# Substitutions in a minibinder against a DUF2293 domain-containing protein

The target was a DUF2293 domain-containing protein from Nitratireductor sp.

Target sequence: MITRPGTMRQKEIARRLRALCPLMPLADFNFVLETALAGHLRHLPPSIALQQALTSRIRHAHSEYDALLAEGYDRDSARHFVLDELNAVLARWGSHLRVAPDDDA

Starting binder sequence: MREMIRLVRELIRELAGKKLSTKEIQRILKRYARRIANVRGVSAFLNPKSLNLVTSSDEGLTIALKVEIDSSGRVVVRMRVRERSQ

Backbone model:
């Protein structure tokens, strides 16, 4: 849930997300926006907070990432295993963003 | 791809059921990661007790392989495999 609608940071992140993922489902849009505005991401530039929230949402909601972690695979292994799923979702959402194996490093 | 799968089978044969130290396991994984990385069209990502393999083709494979030690002290190899599709 968005706690402070109409803030400049919220408007900036929402604008960037709409441009980045124009075909994104509304439920995923709202989830990513709320996550990107979370306090632990507040110190980051809006574009960085958005990308972290976006990739996190796709991994947890649209890939086998959590199942792999539950099976005891480490985070790096799970990230590599689901990378093509992540990029396929981004493409389906109309995004030109593509994540490489070490892109977040 | 056939060479990658042969090497994966050989790797499993060297590890599964053996009583190996952590250092020995890591040495074996590193050796096979290097051999597999020389296979055309395959990327290998090595971690202390896991190895991820990704082929470059659209009809390729993604493999996550990890090593565990069972209650008797013997190596167990776990593997997840996914075929990429359009």

Every structure and binding effect described here was computed, not measured.

## Arginine 80 to methionine

The binder's Arg80, on strand 4, formed salt bridges with target Glu64 and Glu71 and lay against Leu68, Tyr73 and Phe81. Methionine made a far worse predicted binder, and the starting design was kept. The mutant could not be placed reliably on the target, probably because a neutral side chain cannot pair with the glutamates.

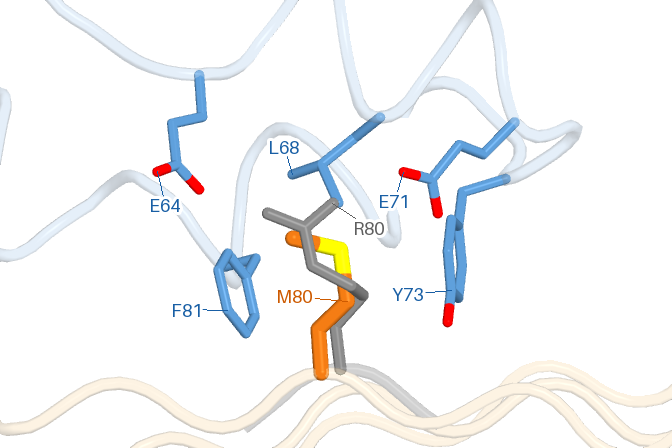
Arginine 80 to methionine, with the old side chain gray, the new one orange, and target Glu64, Leu68, Glu71, Tyr73 and Phe81 blue. These views use one predicted model apiece and draw its polar contacts as dashes; a bond that most other predictions lack is treated as absent in the text.

## Phenylalanine 45 to leucine

On binder strand 1, Phe45 rested against target His80 and Pro101. With leucine, predicted association was favored over the starting design, and the substitution was kept. Leu45 touched target Asp76 and His80, while binder Asn47 gained a hydrogen bond to target Asp74 and binder Asn52 lost its bonds to target Ser77. The smaller side chain may have let this region settle differently.

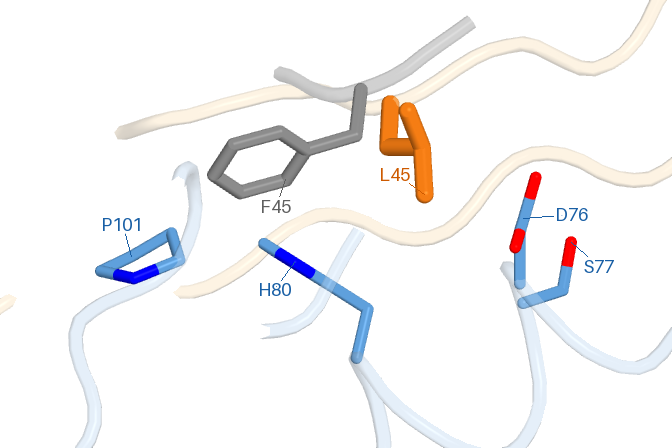
Phenylalanine 45 to leucine, with target Asp76, Ser77, His80 and Pro101.

## Asparagine 52 to glutamine

Asn52, on binder strand 2, touched target Tyr73 and Ser77 and hydrogen-bonded to the Asp74 backbone. The takeaway for glutamine was that predicted binding improved, so it was carried forward. Gln52 kept that bond and added others to target Ser77 and the Gly72 backbone, probably thanks to its longer reach.

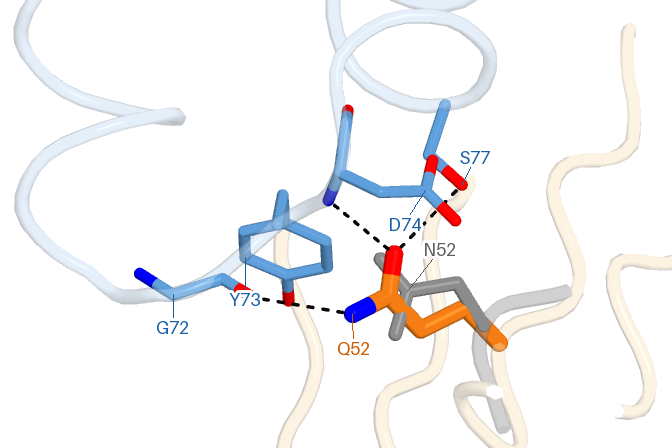
Asparagine 52 to glutamine, with target Gly72, Tyr73, Asp74 and Ser77.

## Methionine 79 to lysine

The binder's Met79, which only grazed target Tyr73 from strand 4, became lysine. The outcome was a large decline in predicted binding, and methionine stayed. No dependable complex emerged, which so marginal a contact did not explain.

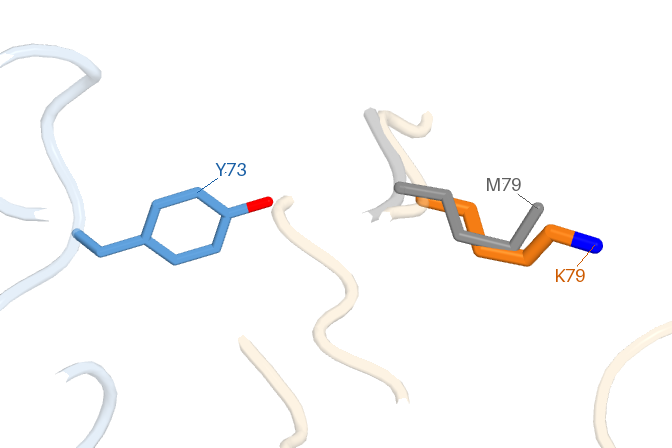
Methionine 79 to lysine, laid onto the earlier design's pose, with target Tyr73.

## Leucine 45 to asparagine, serine 50 to proline and alanine 64 to leucine

In the binder, Leu45 touched target Asp76 and His80, loop residue Ser50 hydrogen-bonded to target Asp74, and Ala64 on strand 3 met target Tyr73 and Phe81. This mutant was predicted to bind far less tightly than the best design so far and was dropped. Its position on the target was uncertain. Lost packing, a lost hydrogen bond or crowding of the aromatic rings could each have contributed.

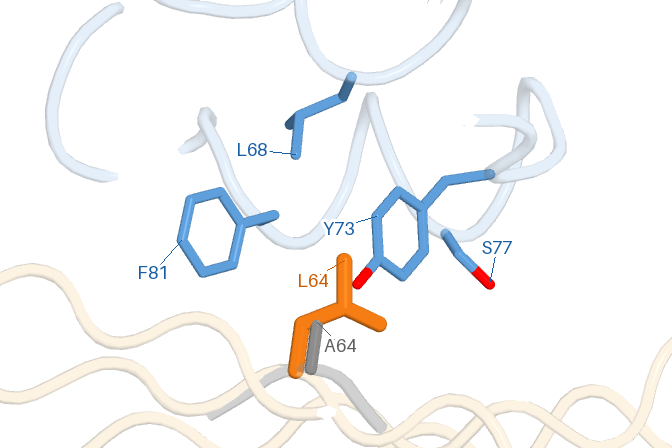
Alanine 64 to leucine, with target Leu68, Tyr73, Ser77 and Phe81.

## Valine 81 to isoleucine

Val81, on binder strand 4, brushed target Phe81. Isoleucine brought essentially no change in predicted binding and was not adopted. Its contact was equally faint, suggesting that the extra carbon found little to pack against.

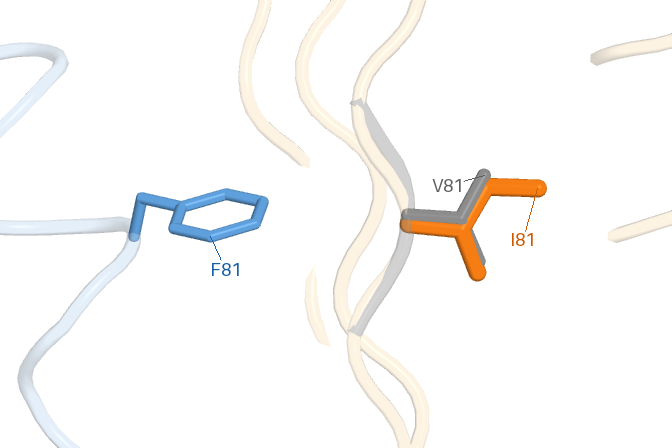
Valine 81 to isoleucine, with target Phe81.

## Arginine 84 to asparagine

The binder's loop residue Arg84 formed a salt bridge with target Asp84. With asparagine, predicted association was strongly disfavored relative to the best design so far, so arginine remained. No convincing bound arrangement was found, plausibly because a short, neutral amide could not replace the charge pair.

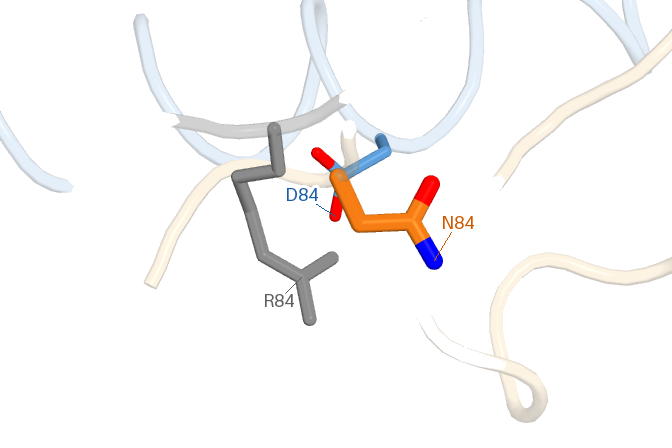
Arginine 84 to asparagine, with target Asp84.

## Leucine 45 to tyrosine

The binder's Leu45 sat against target Asp76 and His80. With tyrosine, predicted binding improved, and this mutant became the best design so far. Tyr45 kept both contacts and added target Ser77, suggesting that its broad ring covered more of the helix.

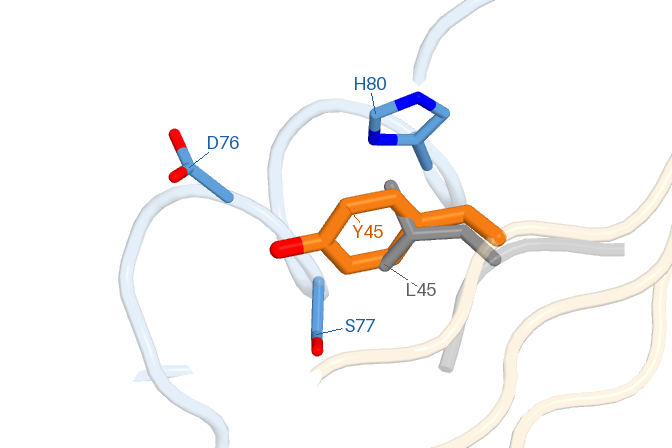
Leucine 45 to tyrosine, with target Asp76, Ser77 and His80.

## Leucine 51 to proline, serine 72 to glutamate and methionine 79 to lysine

Binder loop residues Leu51 and Ser72 had no lasting target contact, and Met79 skimmed target Tyr73. Changing them together brought a predicted improvement, and all three substitutions were kept.

The new residues added no contacts themselves. However, binder Lys49 gained a salt bridge to target Asp74 as binder Ser50 lost its hydrogen bond there, and binder Asn47 gained a bond to target Ser77. Proline may have reshaped this loop, but its effect was not isolated. Lys79 had fared very badly alone, so its effect apparently depended on context.

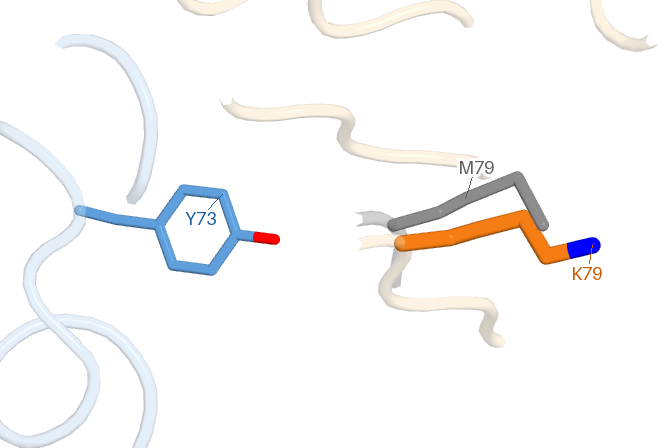
Methionine 79 to lysine, with target Tyr73.

## Tyrosine 45 to glutamine

The binder's Tyr45 covered target Asp76, Ser77 and His80. The glutamine mutant was predicted to bind far less tightly than the best design so far and was discarded. Gln45 reached only His80, while binder Asn47 lost its bond to target Ser77 and binder Lys49 lost its salt bridge. The ring's packing had probably supported the adjacent loop.

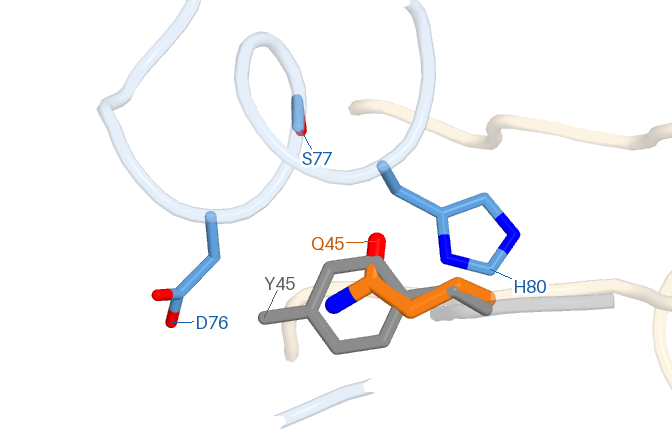
Tyrosine 45 to glutamine, with target Asp76, Ser77 and His80.

## Tyrosine 45 to phenylalanine, threonine 62 to isoleucine and leucine 65 to methionine

Binder Tyr45 lay on target Asp76, Ser77 and His80. On binder strand 3, Thr62 met target Phe81, and Leu65 grazed target Tyr73. The three substitutions left predicted binding about the same, and none was kept. Each new residue made its predecessor's contacts, and binder Arg82 took over the salt bridge to target Asp84 from binder Arg84. The tyrosine hydroxyl seemed dispensable here, although opposing effects could have cancelled.

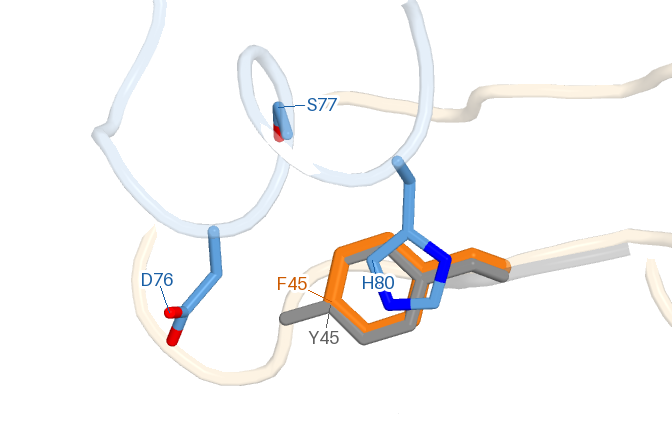
Tyrosine 45 to phenylalanine, with target Asp76, Ser77 and His80.

## Glutamine 52 to asparagine

The binder's Gln52 touched target Tyr73 and hydrogen-bonded to Ser77 and the backbones of Gly72 and Asp74. With asparagine restored, modelled association was strongly disfavored relative to the best design so far, so glutamine stayed. Asn52 bonded only to Asp74, and binder Asn47 and Lys49 also lost polar contacts. The shorter side chain apparently could not span the site.

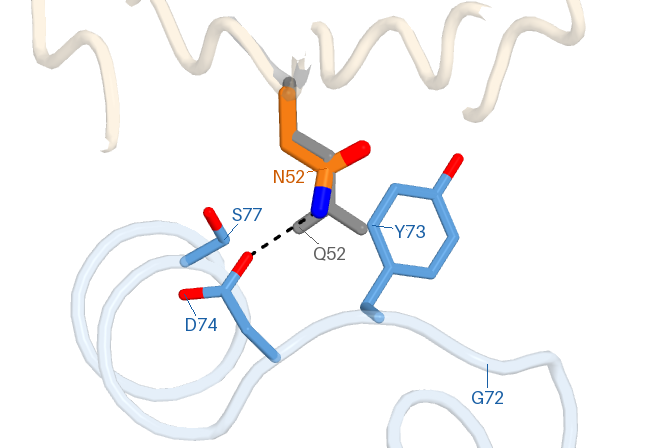
Glutamine 52 to asparagine, with target Gly72, Tyr73, Asp74 and Ser77.

## Lysine 49 to methionine, lysine 66 to isoleucine and arginine 78 to tyrosine

In the binder, Lys49 paired with target Asp74, Lys66 on strand 3 bonded to the target's Glu71 backbone and touched Tyr73, and Arg78 on strand 4 brushed that same tyrosine. Predicted binding deteriorated sharply, and the mutant was set aside. Met49 scarcely reached target Asp74, Ile66 lay against target Gly72 and Tyr73 without a hydrogen bond, and Tyr78 remained peripheral. Removing positive charges near an acidic surface was a likely cause, though no single substitution could be blamed.

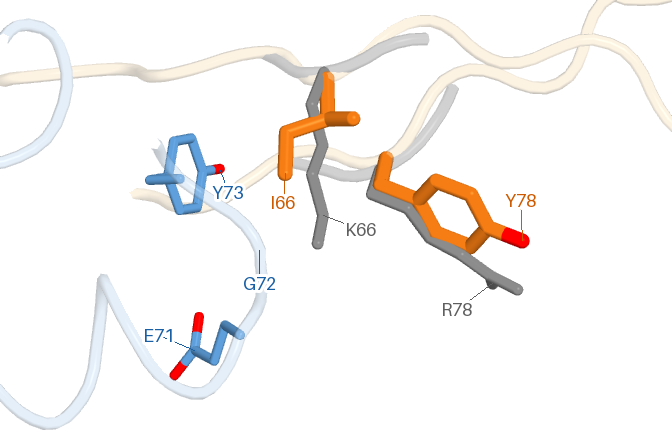
Lysine 66 to isoleucine and arginine 78 to tyrosine, with target Glu71, Gly72 and Tyr73.

## Glutamate 83 to arginine

Glu83, on binder strand 4, had no persistent target contact and was changed to arginine. The outcome was no appreciable change in predicted binding, and glutamate was retained. Arg83 found no partner either, suggesting that extra positive charge needed the right placement to help.

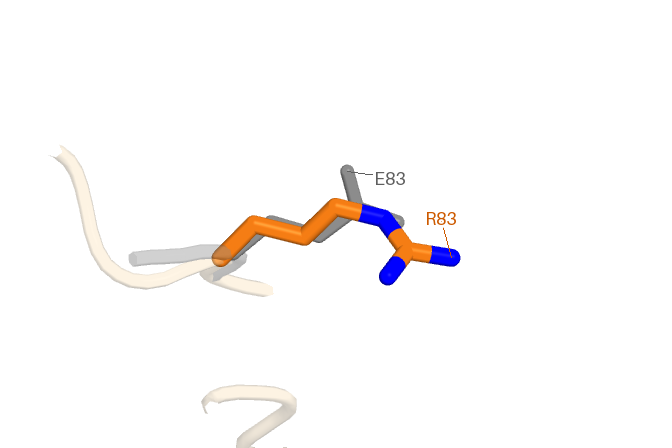
Glutamate 83 to arginine, with no target residue close enough to be drawn.

## Arginine 78 to phenylalanine

The binder's Arg78 made only glancing contact with target Tyr73. The phenylalanine mutant was predicted to bind far less tightly than the best design so far and was rejected. Phe78 made similarly light contact, but binder Lys49 lost its salt bridge to target Asp74. Arginine may have supplied longer-range attraction, since its direct contacts did not explain the drop.

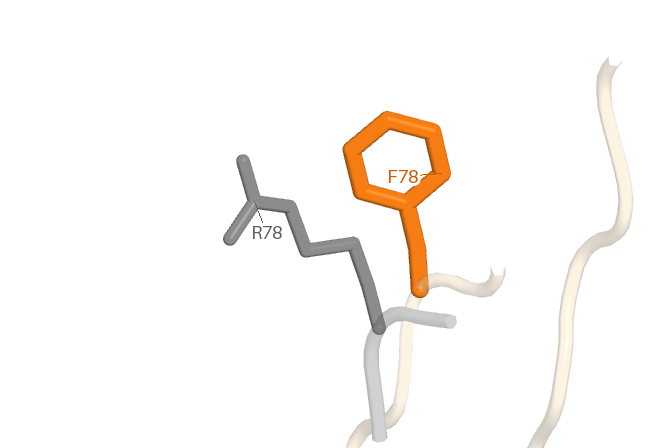
Arginine 78 to phenylalanine, with no target residue close enough to be drawn.

## Valine 54 to arginine

Val54, on binder strand 2, nestled against target Ser77, His80 and Phe81. Arginine made a far worse predicted binder, so valine stayed. The mutant had no reliable placement, probably because a long, charged side chain did not fit this snug site.

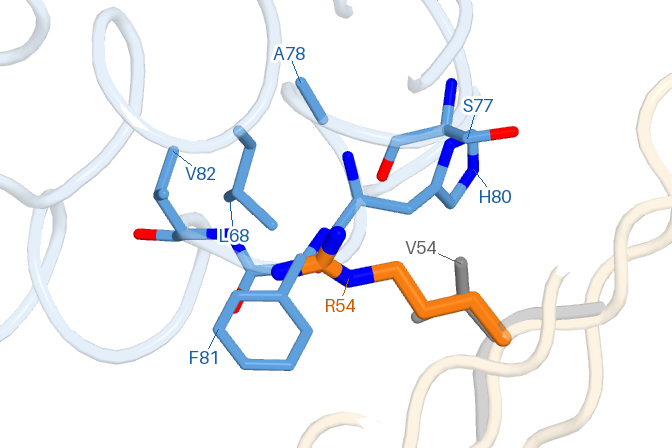
Valine 54 to arginine, laid onto the earlier design's pose, with target Leu68, Ser77, Ala78, His80, Phe81 and Val82.

## The resulting design and what the predictions favored

The best design overall carried Tyr45, Pro51, Gln52, Glu72 and Lys79. It was predicted to bind far better than the starting design, with a confidently modelled interface.

Final binder sequence: MREMIRLVRELIRELAGKKLSTKEIQRILKRYARRIANVRGVSAYLNPKSPQLVTSSDEGLTIALKVEIDSEGRVVVRKRVRERSQ

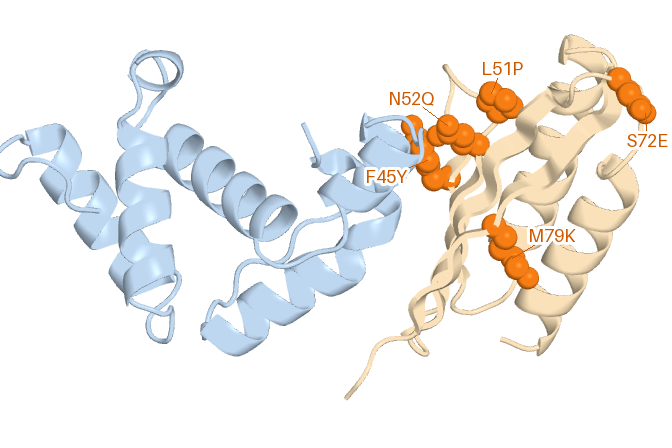
The whole final complex, with the target pale blue, the binder pale orange and side chains that differ from the start as orange spheres.

The predictions favored positive side chains facing the target's acidic residues: binder Arg80 at Glu64 and Glu71, Arg82 at Glu85, Arg84 at Asp84, and Lys49 at Asp74. Against the target's aromatic patch of Tyr73, His80 and Phe81, they favored compact residues at binder positions 54 and 64. Binder position 45 did best with an aromatic ring along the helix, with tyrosine the best supported, and position 52 with glutamine, long enough to hydrogen-bond to both the target's loop backbone and Ser77.

The predictions argued against removing the charge at binder positions 78, 80 or 84, putting an amide at 45, shortening 52, or placing a bulky charged residue at 54. Positions with little direct contact were not automatically safe to change, and needed judging alongside the substitutions that accompanied them.